Mutating a nanobody against an archaeal RNase H type-1 domain-containing protein

The target was an RNase H type-1 domain-containing protein from Archaea, possibly a single domain of it: MEHTLFFNGNQKRISWLIQSNDSTEEQERDHTYKYLGKVTNEQSKYIALHVGIFWSIGRFIIKNEDTVNVMLDSKSMYKHLTEDIENSDEFIEKRTWYLKKLITQRKLNIKYHLIEPKDDLATKLL

The binder started as this nanobody, numbered sequentially along its chain: EVQLVESGGGLVQPGGSLRLSCAASGFTFDFSFDYWVRQAPGKGLEWVSEIEGYSGSTKYADSVEGRFTISRDNAKNTLYLQMNSLRPEDTAVYYCAKQVFDEDSDDPYFYSRGQGTLVTVSS

Predicted starting complex, target first:
């Protein structure tokens, strides 16, 4: 099955939107006490991506071996995730490691797409 | 490793009620999904209900909405399913299951499912 995931984050909240065939799920969460006011916007996007995929698996939307089109509104994030480049931010590297473990465990086919910020459907949910 | 033990199943008349329990042994985790799933005789697994561990957000299959209530007691590390207005089609082995993210682990994602408890609703 094939899905499209939008996500975004700021210092207060994360959001995601997952599309599957004819269905759409929209979610948002305030940051937990660990992260509220303690993360940058870029760090928050990585949290949102990780949480969005984990949540979608937990809701049985994403199943093993599915394809997920991940829509990225950040050029630096796109480069980091597609070009096998280490990020100097240790928090971002750890979140990326979690994401890669999850992707491998579930045998997901991830396709990253760079989009304009205005086209990120999850931003309105923040 | 998390071990899950279901209890509270049994034989009940149509229209009756049961409360299932699922005791978890092991650590409490920041991110988890807790589930009730069921398997009727000769059929596949059916998702029944879930609760998102941190937010407490719940969701139900259409077939049980309004009759079943999922809840969690974090102090006792126990998941519950209150089943009301039971019907013969609710007859199944009921399993609790857990998907967990443990950020302190070298293998941070795992899934556990219990051995199940039988619910029989006689017609």
């Amino acid at each position: 099955m094939e899905h499209t995931l939008f996500f975004n984050g700021n210092q207060k909240r994360i959001s995601w939107l997952i599309q599957s065939n004819d269905s759409t799920e929209e979610q948002e969460r305030d940051h937990t006490y660990k992260y509220l006011g303690k993360v940058t916007n870029e760090q928050s996007k990585y949290i949102a991506l990780h949480v969005g995929i984990f949540w979608s698996i937990g809701r049985f939307i994403i199943k093993n071996e599915d394809t997920v089109n991940v829509m990225l509104d950040s050029k630096s994030m796109y480069k980091h995730l597609t070009e096998d480049i280490e990020n100097s931010d240790e928090f971002i590297e750890k979140r990326t490691w979690y994401l890669k473990k999850l992707i491998t465990q579930r045998k997901l086919n991830i396709k990253y797409h760079l989009i304009e910020p205005k086209d990120d459907l999850a931003t309105k949910l923040l | 490793e998390v071990q899950l033990v279901e209890s509270g199943g049994g034989l009940v008349q149509p229209g009756g009620s049961l409360r299932l329990s699922c005791a978890a042994s092991g650590f409490t985790f920041d991110f988890s999904f807790d589930y009730w799933v069921r398997q009727a005789p000769g059929k596949g697994l059916e998702w029944v209900s879930e609760i998102e561990g941190y937010s407490g957000s719940t969701k139900y299959a259409d077939s049980v909405e309004g009759r079943f209530t999922i809840s969690r007691d974090n102090a006792k590390n126990t998941l519950y399913l209150q089943m009301n207005s039971l019907r013969p089609e609710d007859t199944a082995v009921y399993y609790c299951a857990k998907q967990v993210f443990d950020e302190d682990s070298d293998d941070p994602y795992f899934y556990s499912r219990g051995q199940g408890t039988l619910v029989t609703v006689s017609s």

All structures and binding effects described here were predicted by computation, and none was measured in an experiment.

The first variant was Phe31→Glu/Val100→Ile/Tyr111→Trp. Phe31 in CDR1 and Val100 in CDR3 had only grazed the target's Phe54, while Tyr111, also in CDR3, had no lasting contact. Together, the mutations were predicted to improve binding. Glu31 formed a salt bridge with target Arg29 and lay against Phe54, whereas Ile100 and Trp111 added no contacts. The charge pair was a plausible cause, although this variant alone could not separate the three mutations. All three entered the parent sequence, the best design so far and the basis for further changes.

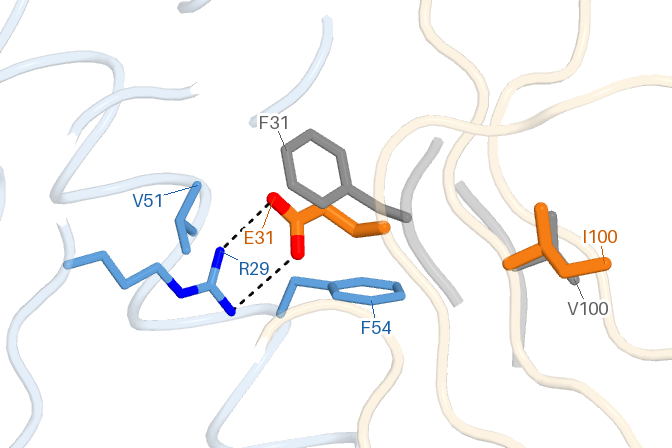
Phe31→Glu and Val100→Ile are shown with target Arg29, Val51 and Phe54, with old side chains gray, new ones orange and target residues blue. Only one of the repeated predictions is pictured each time, with dashes for its possible hydrogen bonds; the description keeps to bonds found in a majority of the models.

Next came Ser55→Arg, at a CDR2 serine that did not consistently touch the target. Computed binding went down. The arginine sat near target Arg13, and CDR3 lost contacts with target Lys101 and Arg106. Repulsion between positive charges may have contributed, and the serine stayed.

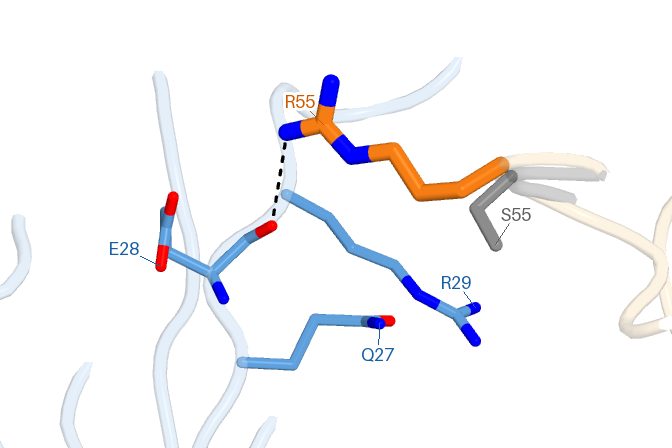
Ser55→Arg is shown with target Gln27, Glu28 and Arg29.

Glu31→Phe restored the original residue in place of the glutamate that met target Arg29 and Phe54. This variant was predicted to bind worse than the parent sequence. The ring rested on target Val51 and Phe54, but the salt bridge was gone. With position 31 now isolated, pairing with Arg29 appeared to be worth more than extra hydrophobic contact, and Glu31 was retained.

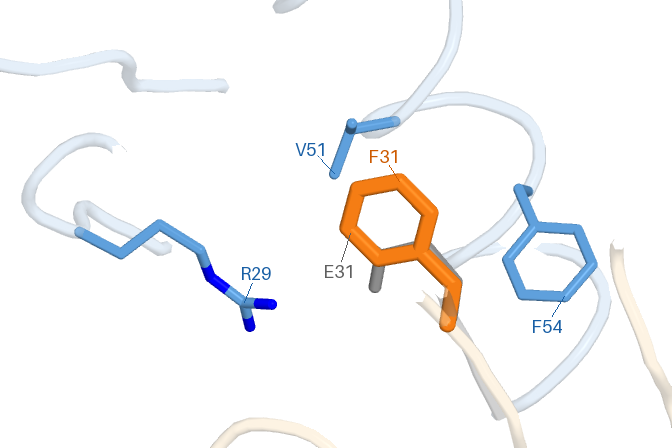
Glu31→Phe appears beside target Arg29, Val51 and Phe54.

In CDR3, Phe101→Trp enlarged a ring that nestled against the target's helical residues His50, Phe54 and Tyr98. Predicted binding was reduced. Tryptophan kept those partners and reached Arg95, but binder Gln99 lost its hydrogen bond to target Arg106, and binder Glu52 came off target Trp55. The bulkier ring may have unsettled the surrounding fit, and it was dropped.

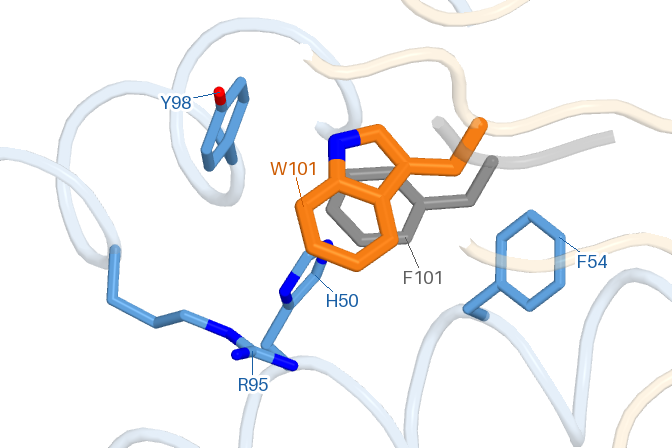
Phe101→Trp is drawn among target His50, Phe54, Arg95 and Tyr98.

Phe33→Tyr added a hydroxyl to the CDR1 ring that lay on target Trp55, Gly58 and Arg59. The mutation was predicted to weaken binding. Tyr33 hydrogen-bonded to target Arg29 and still touched Trp55, but the nanobody shifted, and its Tyr35 lost a hydrogen bond to the backbone of target Gly58. Accommodating the hydroxyl probably pulled the ring from its seat on the helix. Phe33 remained.

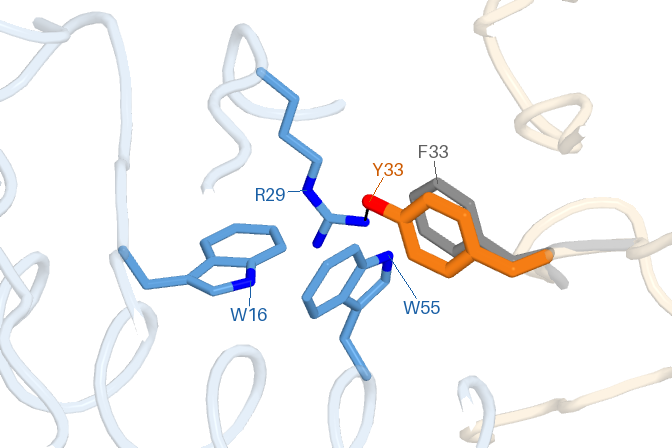
Phe33→Tyr is shown with target Trp16, Arg29 and Trp55, with the old binder laid onto the new pose.

Tyr54→Glu replaced a CDR2 residue that leaned on target Arg29 and hydrogen-bonded to the backbone of target Asp30. Computed binding fell. The glutamate found no stable partner, and the binder moved, taking its Phe33 away from target Gly58 and Arg59. An acid can pair with arginine, but here the broad tyrosine ring seemed to provide support that a charge could not. The parent sequence kept its tyrosine.

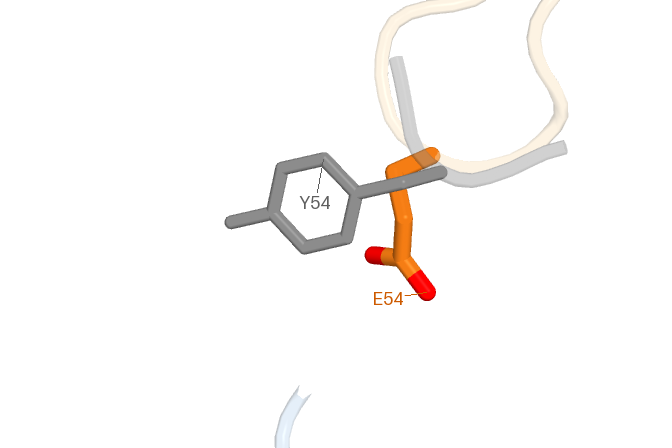
Tyr54→Glu is shown with the old binder laid onto the new pose and no target residue close enough to draw.

Gln99→Phe changed a CDR3 residue that touched target Phe54 and hydrogen-bonded to Arg106. Predicted binding was essentially unchanged. The ring covered target Phe54, Ile57 and Gly58, but the Arg106 bond disappeared, as did the salt bridge from binder Glu103 to target Arg95. Hydrophobic gains and polar losses may have cancelled out, and the mutation was not adopted.

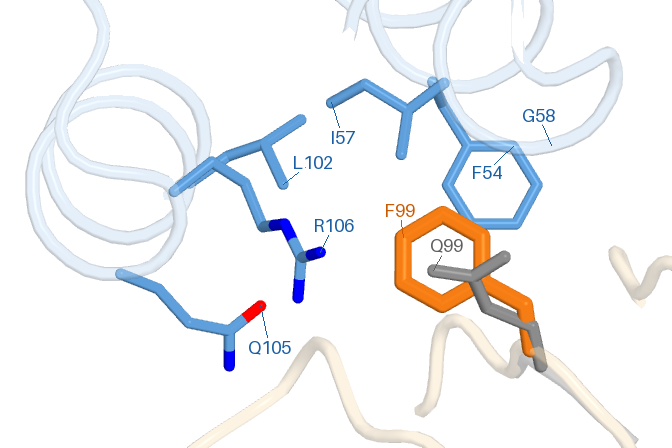
Gln99→Phe appears with target Phe54, Ile57, Gly58, Leu102, Gln105 and Arg106.

The next variant combined Phe33→Tyr/Asp34→Glu/Tyr54→Glu. Phe33 had rested on target Trp55, Gly58 and Arg59, and Tyr54 had engaged target Arg29 and Asp30, while Asp34 in CDR1 had no regular partner. The combination was predicted to impair binding severely. The nanobody could not be placed reliably, so no new contacts could be read. Two of these mutations had been unfavorable alone and might have compounded each other, but the part played by Glu34 could not be separated. The variant was discarded.

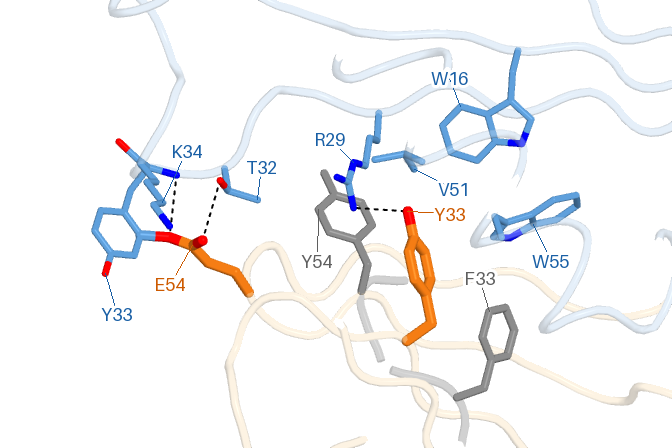
Phe33→Tyr and Tyr54→Glu are shown with target Trp16, Arg29, Thr32, Tyr33, Lys34, Val51 and Trp55.

Asp102→Ser removed a negative charge from a CDR3 position with no persistent target contact. Computed binding went up. Serine did not engage the target either. Elsewhere, binder Glu50 settled against target Arg59, while binder Asp107 and Tyr109 lost touch with target Lys101. These contacts did not explain the gain, though an effect on loop shape was possible. Ser102 joined the parent sequence.

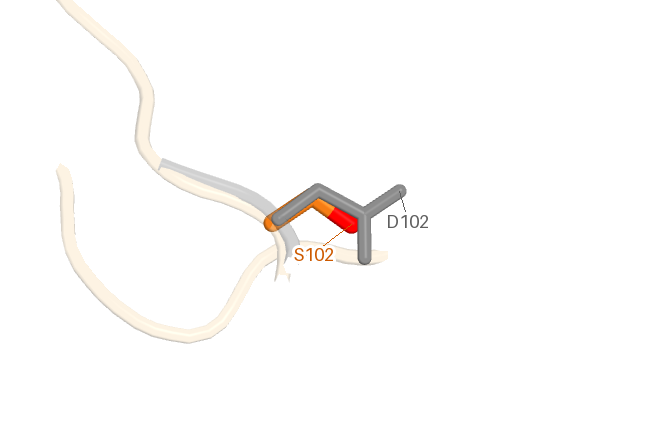
Asp102→Ser is shown with no target residue near enough to draw.

Ser55→Arg was then tried in this new background, where the serine still lacked a steady partner. The variant was predicted to bind far worse. This time the arginine lay against target Gln27 and formed both a salt bridge with Glu28 and a hydrogen bond to its backbone. Such attractive contacts could not account for the result. Arginine had now been unfavorable in two different arrangements, and Ser55 stayed.

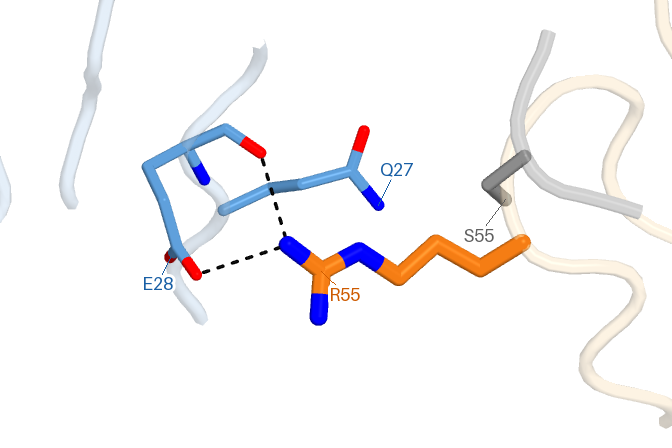
Ser55→Arg is drawn beside target Gln27 and Glu28.

Asp34→Glu, now on its own, lengthened a CDR1 acid that had no sustained contact with the target. It was predicted to strengthen binding and was carried forward. Glu34 also had no target partner, while binder Tyr109 regained target Lys101 and binder Glu52 slipped off Trp55. The reason was not evident from these contacts, but the earlier triple variant had clearly been a poor guide to this single mutation.

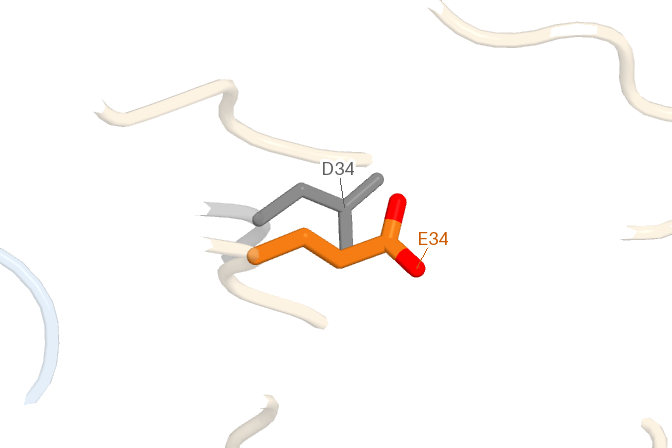
Asp34→Glu appears alone, with no target residue close enough to include.

Phe33→Ile put a branched aliphatic side chain in place of the ring, which at this stage touched target Phe54, Trp55, Gly58 and Arg59. Predicted binding was sharply reduced, and no dependable arrangement of the complex emerged. Taken with the tyrosine result, this suggested that the site needed a flat aromatic ring without a polar tip. Phe33 was kept.

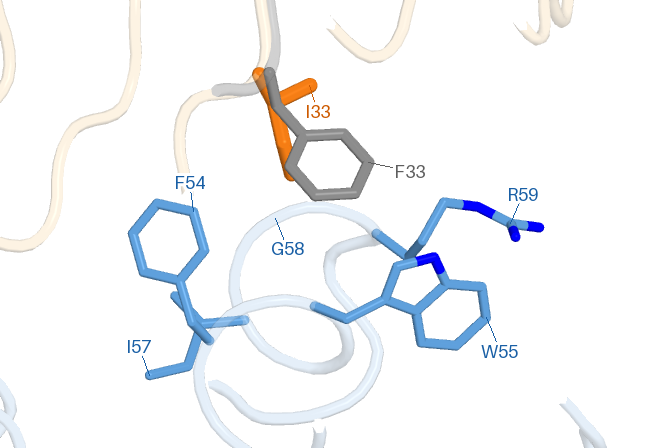
Phe33→Ile is shown with target Phe54, Trp55, Ile57, Gly58 and Arg59, with the variant laid onto the earlier design's pose.

Phe101→Ile made the same exchange at the ring that met target His50, Phe54 and Tyr98. Computed binding went down steeply. Isoleucine still reached His50 and Phe54 but lost Tyr98. Since tryptophan had also fared worse, phenylalanine probably had the size and shape best suited to this aromatic cluster, and it remained in place.

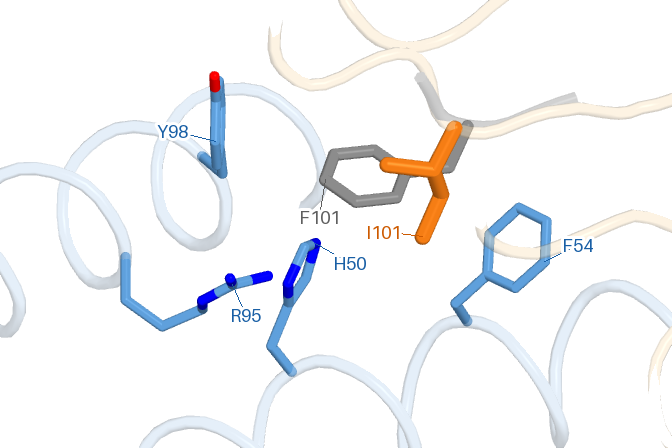
Phe101→Ile is drawn among target His50, Phe54, Arg95 and Tyr98.

Another variant carried Asp30→Leu/Phe33→Leu/Glu103→Asp. Binder Asp30 in CDR1 had paired with target Lys34, and Phe33 had covered target Phe54, Trp55, Gly58 and Arg59. Glu103 in CDR3 had formed salt bridges with target Lys34 and Arg95, hydrogen-bonded to target Tyr35 and touched Tyr98. The variant was predicted to bind much worse, and its position on the target was uncertain. Removing one acid, shortening another and losing the ring could each have contributed, so no single mutation could be blamed. None was kept.

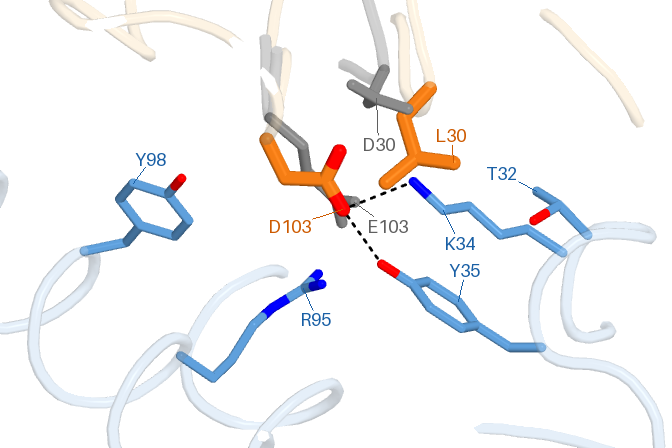
Glu103→Asp and Asp30→Leu are shown with target Thr32, Lys34, Tyr35, Arg95 and Tyr98.

Gln99→Trp replaced the glutamine that hydrogen-bonded to target Arg106. Predicted binding was improved, and the mutation was retained. Tryptophan covered target Phe54, Ile57 and Gly58, as phenylalanine had, but also reached Leu102 and hydrogen-bonded to the backbone of Phe54. Nearby, binder Trp111 met target Phe60, and binder Asp107 and Tyr109 bonded to target Gln105, although Tyr109 lost its bond to the Tyr98 backbone and its contact with Lys101. The indole's larger surface and hydrogen-bond donor probably gave it the advantage over phenylalanine, though the two had been tried in different parent sequences.

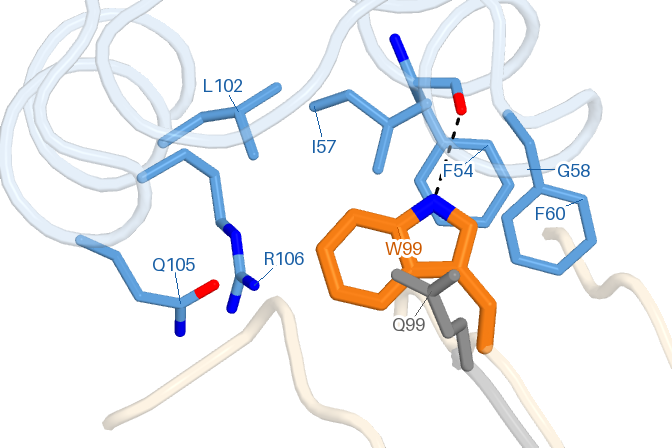
Gln99→Trp appears with target Phe54, Ile57, Gly58, Phe60, Leu102, Gln105 and Arg106.

That variant was the best overall. It carried Phe31→Glu/Asp34→Glu/Gln99→Trp/Val100→Ile/Asp102→Ser/Tyr111→Trp, had a confidently modelled interface and was predicted to bind far better than the starting nanobody. Its sequence was: EVQLVESGGGLVQPGGSLRLSCAASGFTFDESFEYWVRQAPGKGLEWVSEIEGYSGSTKYADSVEGRFTISRDNAKNTLYLQMNSLRPEDTAVYYCAKWIFSEDSDDPYFWSRGQGTLVTVSS

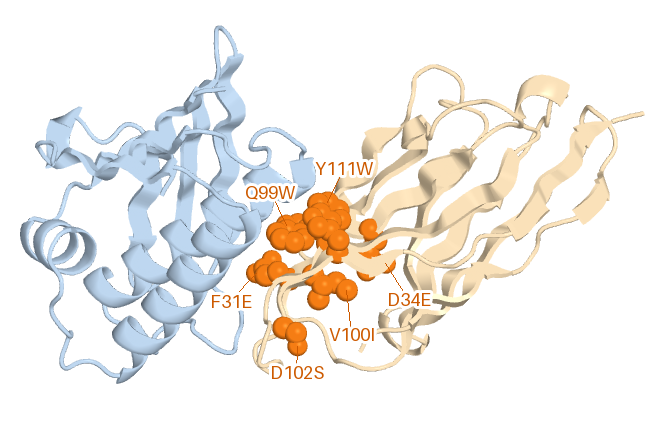
The final complex is shown with the target pale blue, the binder pale orange and side chains that differ from the start as orange spheres.

Against this target, the predictions favored closely fitting aromatic side chains on the helical surface around target Phe54. On the binder, that meant phenylalanine at 33 and 101 and tryptophan at 99, with Tyr54 resting on target Arg29. Binder Tyr35 and Tyr109 also supplied packing and hydrogen bonds, though neither was varied.

Around this core, the favored design met the target's positive charges with acids: binder Glu31 and Glu52 with Arg29, Asp30 with Lys34, Glu103 with Lys34 and Arg95, and Glu50 with Arg59. Of these acids, only Glu31 was tested alone. The predictions also preferred Glu34 and Ser102 in the binder, for reasons the contacts left open. They argued against arginine at 55, glutamate at 54, isoleucine or tyrosine at 33, and isoleucine or tryptophan at 101, even where such a replacement made new contacts of its own.